# Reshaping a minibinder against a RES domain-containing protein

The target is a RES domain-containing protein from Gammaproteobacteria.

Target sequence: MIGYRIVKTKFLDSAWSGYGAQQYGGRWNHKGKAMIYLATSVSLAMLECLVHFDEAALLQHYTLLSIEVADTDIITLAPNALPANWQQFTAPQETMDIGSEWLDSATSVGLLVPSAVVPMESNLLINPQHADFAAYLASAQAIPHLFDARLK

Starting minibinder: SRRREREERRERQRRFYIELARRNGVPLTPQLLQAIELIVELRARVREAGKSVAEFLDALMLVFHGMDPEGMREFAEEFIRR

Predicted complex (target, then binder):
């Protein structure tokens, strides 16, 4: 399975650390837990970072990252394990607990969860501290990405 | 007036994100509309505190990984305090 992430080109060196999620938490992790959030399509990756774009500096400042993780190293969150409030705008404790427990268990490199933005699509969560993750970084690609947002 | 200029800026930024979504085939879901209102608010707070909005957005992009609105607010408050 291929996961995608859009980053500013100048921040490529830290793109695979999960540091931002560790510092501020996320929907699927508590503060203090490193996690990498990927989209399962390029269009979902663009949608999920859309509000972070700067209208003044649009071209050549962004890089599309991809990484391929074997399906056998990915667990899919069962639909019956999904908390009823999982899509709440403010991330609920229940989804943070699920992702953090998965990190602590070290059972897989990836966890596939529904996207809170497009629930028919998925995010691929990565445990950057999993022993097998470093081997997958050899497959990581940085693809030059021109984002056409010449809106004036 | 200063109040009128701030409202015009917020409206222009709101239109920017909506048009960006439309041009890229992104549906205007309630979640996306809420995120647009939040980022327009946070950009205004950063600007009013005399901080660079461009630097704020650069730093926010680095930490965006399914982060919820409380995480974005906390990040903005920390950035302003620098």
């Amino acid at each position: 399975m291929i996961g995608y992430r859009i980053v500013k080109t100048k921040f490529l060196d830290s793109a695979w650390s999960g540091y931002g999620a560790q510092q501020y938490g996320g929907r699927w992790n508590h503060k203090g837990k490193a996690m990498i959030y990927l989209a399962t399509s390029v269009s979902l990756a663009m949608l999920e970072c859309l509000v972070h774009f700067d209208e003044a500096a649009l071209l050549q400042h962004y890089t599309l990252l991809s990484i391929e993780v074997a399906d056998t190293d990915i667990i899919t969150l069962a639909p019956n394990a999904l908390p009823a409030n999982w899509q709440q705008f403010t991330a609920p404790q229940e989804t943070m607990d699920i992702g953090s427990e998965w990190l602590d268990s070290a059972t897989s490199v990836g966890l596939l969860v529904p996207s809170a933005v497009v629930p028919m699509e998925s995010n691929l969560l990565i445990n950057p501290q999993h022993a097998d993750f470093a081997a997958y970084l050899a497959s990581a690609q940085a693809i030059p990405h021109l984002f056409d947002a010449r809106l004036k | 007036s200063r109040r009128r200029e701030r409202e015009e800026r917020r409206e222009r930024q709101r239109r920017f994100y909506i048009e960006l979504a439309r041009r890229n085939g992104v549906p205007l879901t309630p979640q996306l509309l809420q995120a647009i209102e939040l980022i327009v608010e946070l950009r205004a707070r950063v600007r009013e505190a005399g901080k660079s909005v461009a630097e704020f957005l650069d730093a926010l992009m680095l930490v965006f990984h399914g982060m919820d609105p409380e995480g974005m607010r906390e990040f903005a408050e920390e950035f302003i305090r620098r």

Every structure and outcome here is computed, and none is measured.

## Variant 1

Binder Leu57 to Trp and Pro69 to Tyr have a negative predicted effect, so the starting design remains the parent sequence, the best so far. In it, Leu57 in helix 3 rests against target Asp54, and Pro69 in helix 4 against target Phe89 and Thr90. The variant cannot be placed reliably on the target, so crowding by the larger rings is only a guess.

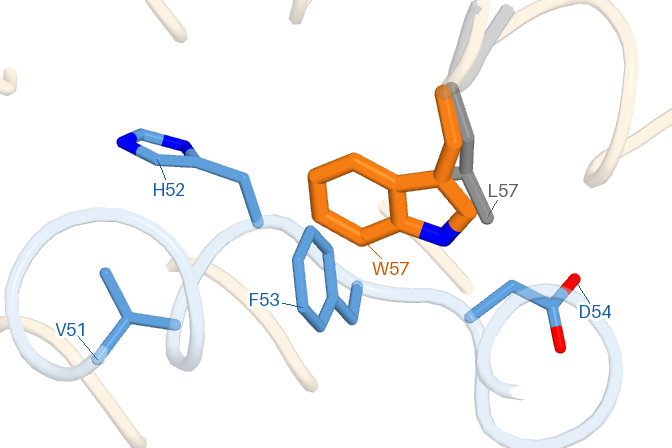
Leu57 to Trp beside target Val51 through Asp54, with the old side chain gray, the new one orange and target residues blue. Here and below, any dashes link polar atoms that lie close in one sampled model; the text follows the consensus of the predictions, so the two can differ.

## Variant 2

Asp68 to Ser with Phe75 to Gly is computed to be unfavorable. Loop position 68 touches target Ala91 either way. In helix 4, Gly75 gives up most of the packing against target Tyr24, which also loses its hydrogen bond to binder Glu78. That may explain the setback, along with glycine's tendency to loosen helices.

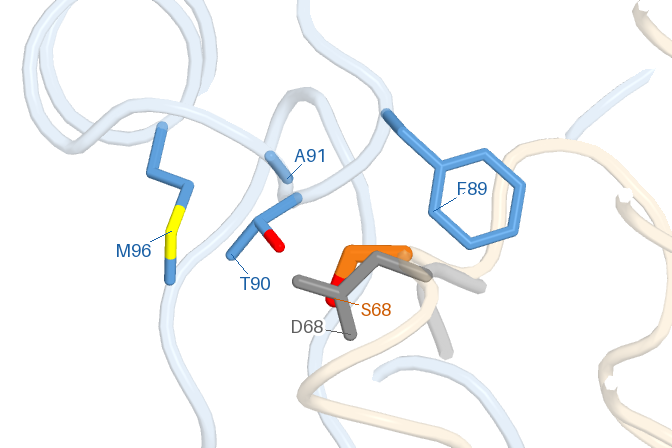
Asp68 to Ser, with target Phe89, Thr90 and Ala91.

## Variant 3

Met61 to Gln and Gly66 to Trp are predicted to be advantageous, and both enter the parent sequence. In helix 3, Met61 reaches target Ile6, Val7, Lys8, Cys49, His52 and Tyr62, whereas Gln61 keeps only Lys8. In the following loop, Trp66 trades a backbone hydrogen bond with target Arg27 for packing against Leu47, Glu48 and Val117. The ring may make up for the lost burial, but neither substitution is tested alone.

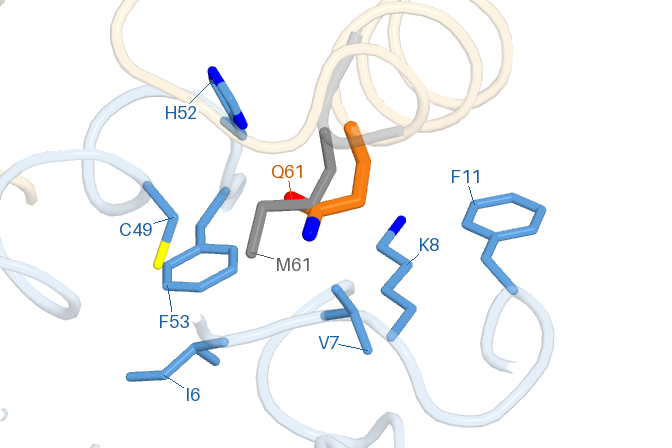
Met61 to Gln among target Ile6, Val7, Lys8, Cys49 and His52.

## Variant 4

For Ala21 to Tyr with Glu78 to Lys, the predicted effect is negative. Tyr21 in helix 1 covers target Leu50 and Val51 and hydrogen-bonds to the latter's backbone. However, binder Tyr17 loses Leu50, suggesting that the tyrosines compete for one patch. Position 78 in helix 4 only grazes target Tyr24, before and after.

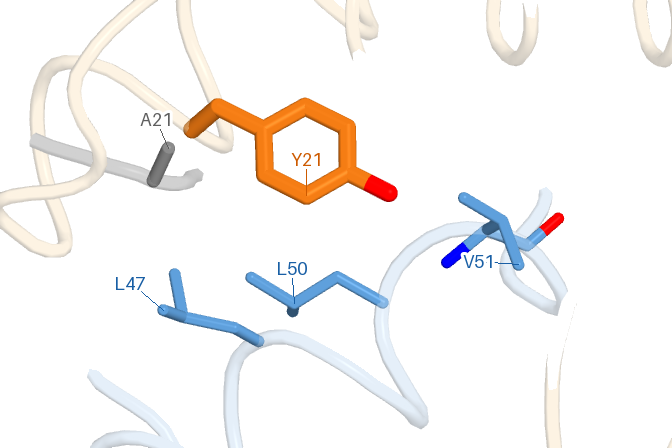
Ala21 to Tyr near target Leu47, Leu50 and Val51.

## Variant 5

Leu62 to Lys, Trp66 to Gly and Asp68 to Asn are computed to be favorable together, and all carry forward. Lys62 in helix 3 still lies against target Phe11, while Gly66 surrenders the tryptophan's packing. Polar contacts may outweigh that loss: Asn68 leaves target Ala91 to hydrogen-bond with the Gly25 backbone, and binder Gln61 now bonds to target Lys8 and the His52 backbone.

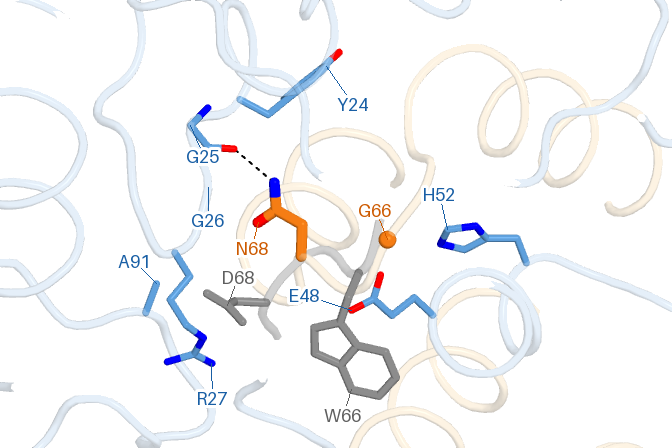
Trp66 to Gly and Asp68 to Asn, with target Gly25, Glu48, His52 and Ala91.

## Variant 6

Combining Ala54 to Thr, Asp58 to Thr and Glu74 to Ser is predicted to be damaging. In helix 3, Thr54 gains a hydrogen bond to target Asp54, and Thr58 meets target Phe11. But the salt bridges from Asp58 to target Lys8 and Lys10 disappear, as does that from Glu74 in helix 4 to target Lys31. Neutral hydroxyls seem poor replacements for carboxylates beside these lysines.

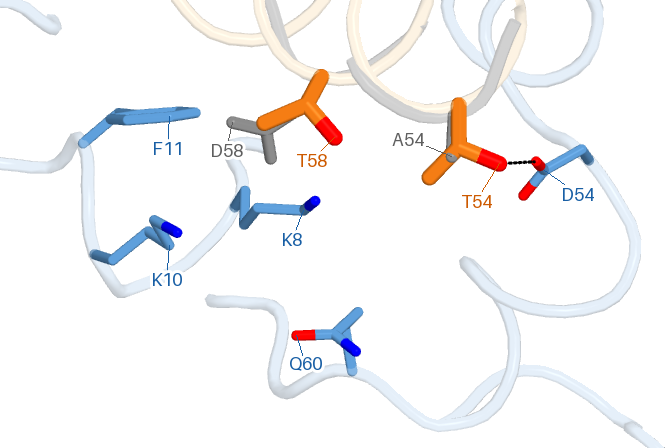
Asp58 to Thr and Ala54 to Thr, with target Lys8, Lys10, Phe11 and Asp54.

## Variant 7

Gln31 to Val plus His65 to Ser is computed to be unfavorable. Val31 in helix 2 retains contact with target Val117 and adds Ala116. In the loop, His65 lies against target Arg5 and Val7, whereas the short serine makes only glancing contacts. This lost packing is the likelier cost.

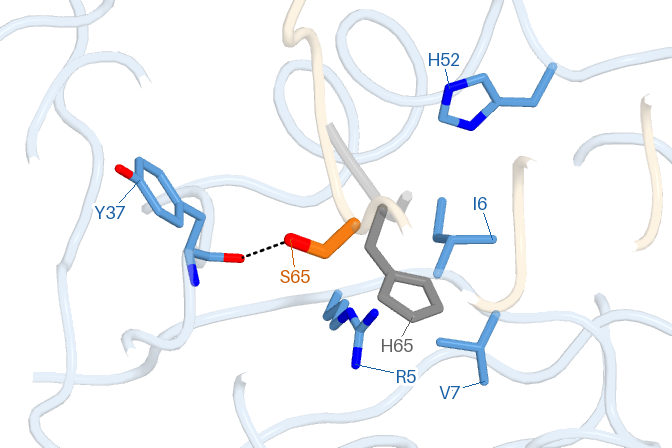
His65 to Ser beside target Arg5, Val7 and Tyr37.

## Variant 8

The predicted effect of Leu20 to Arg with Asp58 to Tyr is negative. Position 20 in helix 1 leaves target Leu50 and Leu58 to hydrogen-bond with the backbone of His52 and Asp54. Tyr58 replaces salt bridges with packing against target Lys8, Phe11 and Tyr62. The whole binder shifts and its Tyr17 loses target Leu50 and Val51, so the new contacts apparently displace more useful ones.

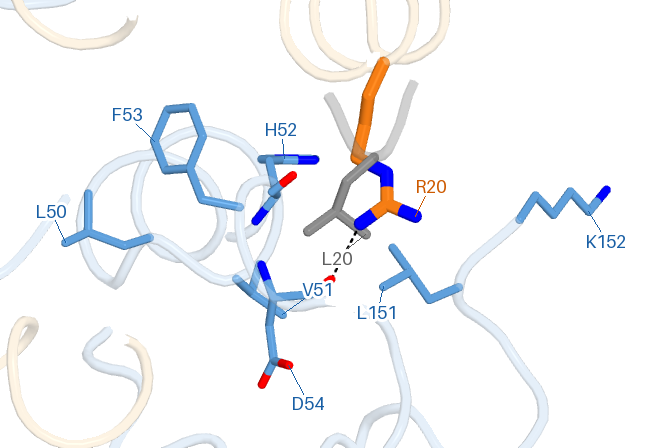
Leu20 to Arg, with target Leu50, His52 and Asp54.

## Variant 9

Gln31 to Asn and Ala35 to Ser, both in helix 2, have a positive predicted effect and join the parent sequence. Where Gln31 simply touches target Val117, Asn31 hydrogen-bonds to the backbone of target Gln87 and Ala116 and leans on Phe89. Ser35 loosens contact with target Val51. The shorter amide's fit plausibly drives the gain, though its share is not isolated.

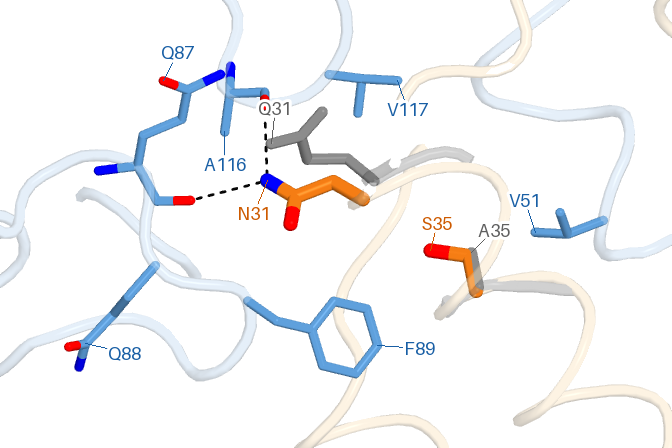
Gln31 to Asn and Ala35 to Ser, with target Val51, Gln87, Phe89 and Ala116.

## Variant 10

Val26 to Tyr with Glu70 to Asp is predicted to be advantageous, and both are kept. Loop residue Val26 reaches only target Leu47, but tyrosine spreads across Ser43, Met46, Leu47 and Leu50, a largely hydrophobic surface suited to a broad ring. Asp70 in helix 4 exchanges contact with target Thr90 for a hydrogen bond to the Ala91 backbone. Binder Met67 also gains a backbone hydrogen bond with target Glu48. Any of these could contribute.

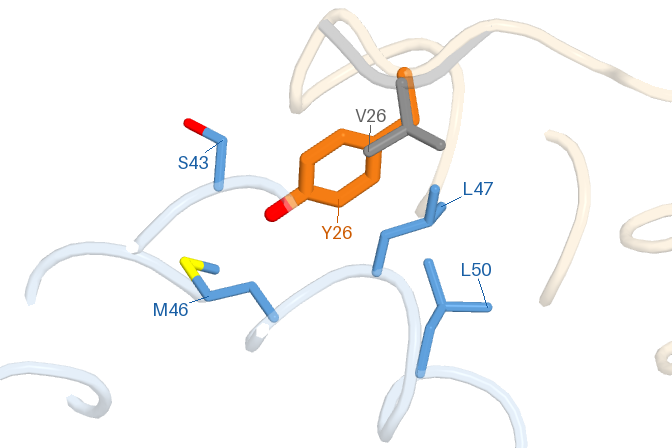
Val26 to Tyr beside target Ser43, Met46, Leu47 and Leu50.

## Variant 11

Tyr26 to Val, paired with Ser35 to Phe, is computed to be unfavorable. Position 26 retreats to target Leu47 alone, while Phe35 settles against target Val51 and Phe89. Binder Gln61 also loses its hydrogen bonds to target His52 and Tyr62. The result fits a useful role for Tyr26, although Phe35 could carry its own cost.

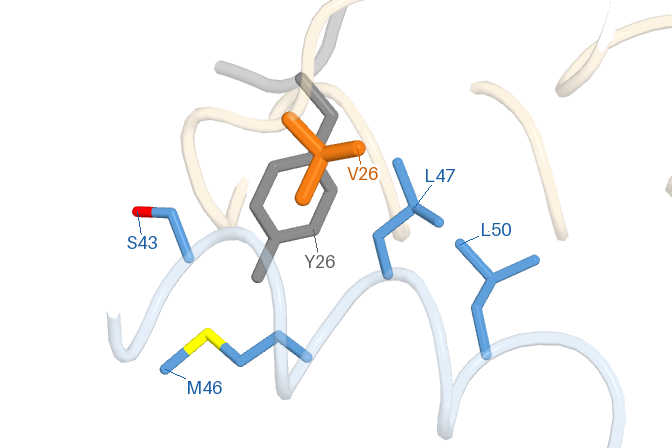
Tyr26 to Val, with target Ser43, Met46, Leu47 and Leu50.

## Variant 12

Together, Phe16 to Asp, Asp58 to Leu and Phe64 to Tyr are predicted to be severely damaging. In helix 1, a ring resting on target Asp54 and Glu55 becomes a negative charge close to Glu55, and binder Arg43 loses its salt bridge there. Leu58 touches target Lys8 and Phe11 but cannot pair with the lysines. Loop position 64 moves from target Tyr24 to His52. Added repulsion and lost attraction probably compound each other.

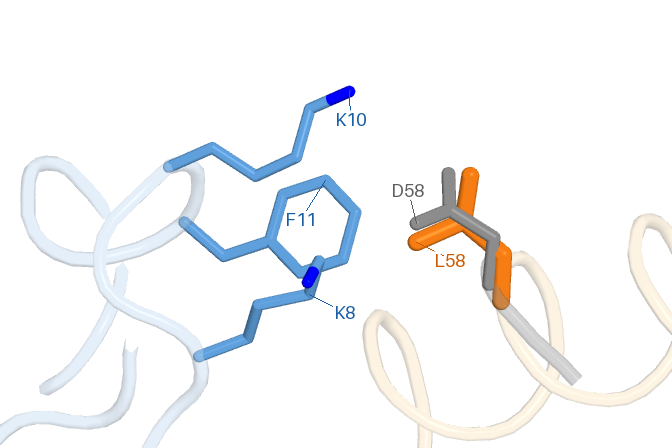
Asp58 to Leu near target Lys8, Lys10 and Phe11.

## Variant 13

With Leu32 to Tyr and Lys62 to Asn, the predicted effect is negative. Tyr32 in helix 2 extends contact from target Leu47 to Leu50 and Val51, and Asn62 stays against target Phe11. Binder Met67, however, loses its packing and backbone hydrogen bond with target Glu48, which may outweigh the wider coverage.

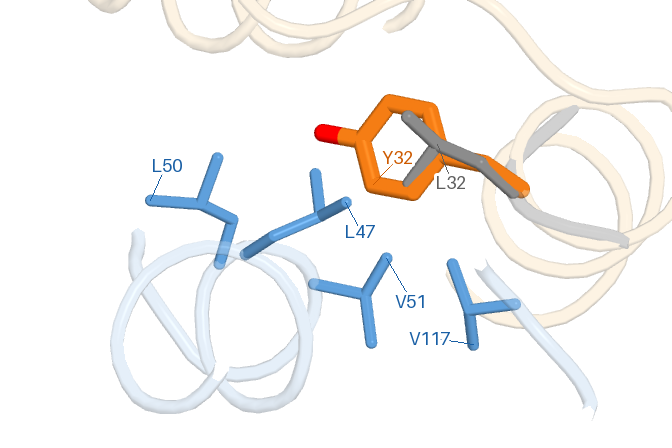
Leu32 to Tyr among target Leu47, Leu50, Val51 and Val117.

## Variant 14

Asn31 to Phe and Leu60 to Phe are predicted to be tolerated, with essentially no change, and the parent sequence stands. Phe31 gives up the amide's hydrogen bonds but lies against target Arg27, Phe89, Ala116 and Val117, perhaps an even trade. Position 60 in helix 3 contacts target His52 with either side chain.

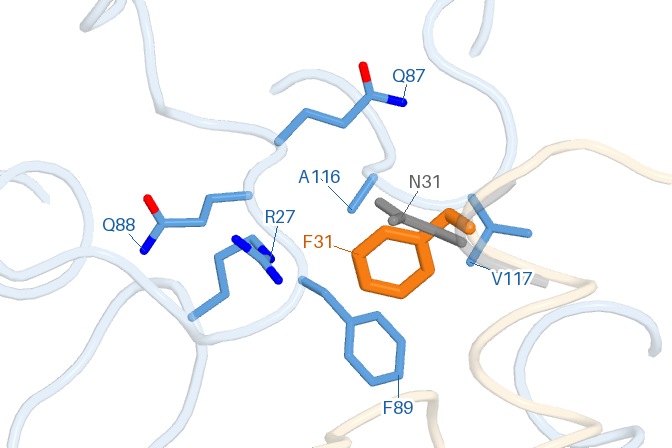
Asn31 to Phe, with target Arg27, Gln87, Phe89, Ala116 and Val117.

## Variant 15

Phe16 to Leu, Pro27 to Phe and Pro69 to Met are computed to be strongly unfavorable. Leu16 keeps target Glu55 and swaps Asp54 for Leu151, loop residue Phe27 finds no lasting partner, and Met69 still meets target Phe89. Binder Tyr26 slips from target Met46 and Leu50 toward Leu44. These contacts do not clearly explain so large a drop; the prolines may help hold the backbone in shape.

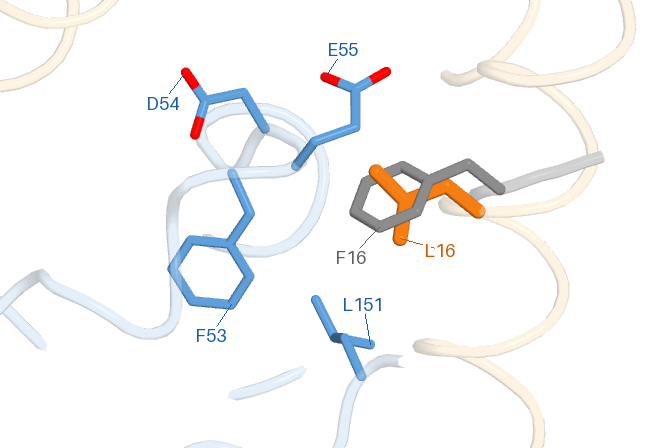
Phe16 to Leu near target Asp54, Glu55 and Leu151.

## Variant 16

Tyr17 to Val with Gly71 to Trp has a large negative predicted effect. In the parent sequence, Tyr17 in helix 1 covers target Leu50 and Val51 and hydrogen-bonds to the Phe53 backbone, while Gly71 in helix 4 just brushes target Tyr24. No dependable binding arrangement emerges for the variant, so the cause could be the missing tyrosine, the added bulk or both.

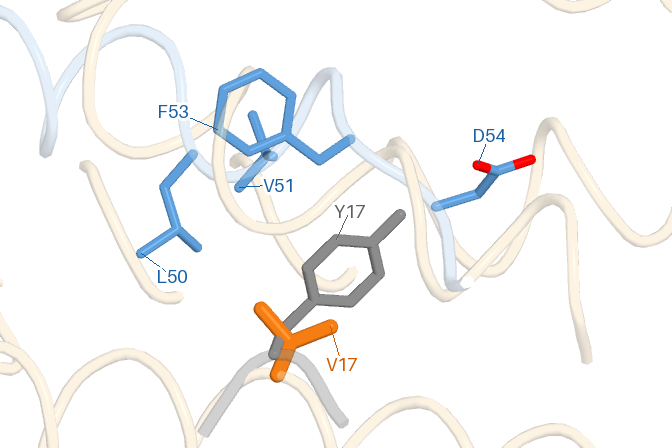
Tyr17 to Val, overlaid on the parent sequence's pose, with target Leu50, Val51, Phe53 and Asp54.

## The final design

Variant 10 is the best overall, predicted to be far more favorable than the start and with a confidently modelled interface. Its substitutions leave Tyr26, Asn31, Ser35, Gln61, Lys62, Asn68 and Asp70 in the binder.

Final sequence: SRRREREERRERQRRFYIELARRNGYPLTPNLLQSIELIVELRARVREAGKSVAEFLDALQKVFHGMNPDGMREFAEEFIRR

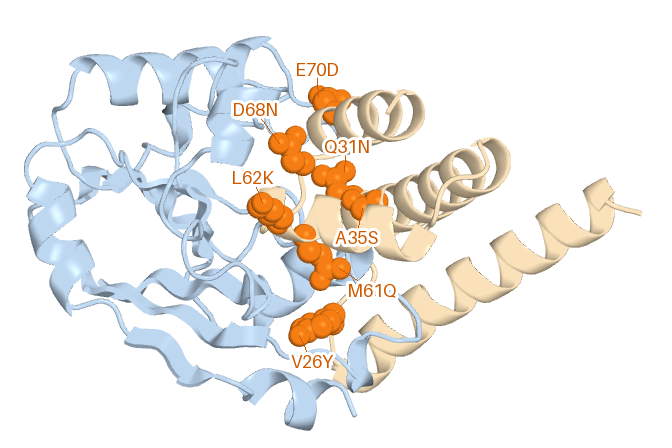
The final complex, with the target pale blue, the binder pale orange and side chains that differ from the start as orange spheres.

## What this target wants

Because the substitutions come in groups, preferences at single positions are inferences. The predictions favor aromatic cover for the target's hydrophobic Met46, Leu47, Leu50 and Val51, supplied by binder Tyr17 and Tyr26. They also favor complementary charges: binder Asp58 facing target Lys8 and Lys10, Glu74 facing target Lys31, and Arg43 facing target Glu55.

Polar side chains that reach the target backbone suit binder positions 31, 61, 68 and 70, although a ring appears acceptable at 31. Binder Phe16, His65 and Phe75 look worth keeping for their packing against target Glu55, Arg5 and Tyr24, respectively.

The predictions disfavor an acid beside target Glu55, a neutral residue at binder position 58, and replacement of binder Pro27 or Pro69. They also argue against extra rings at binder positions 21, 32 and 35, where added packing comes with the loss of existing contacts elsewhere.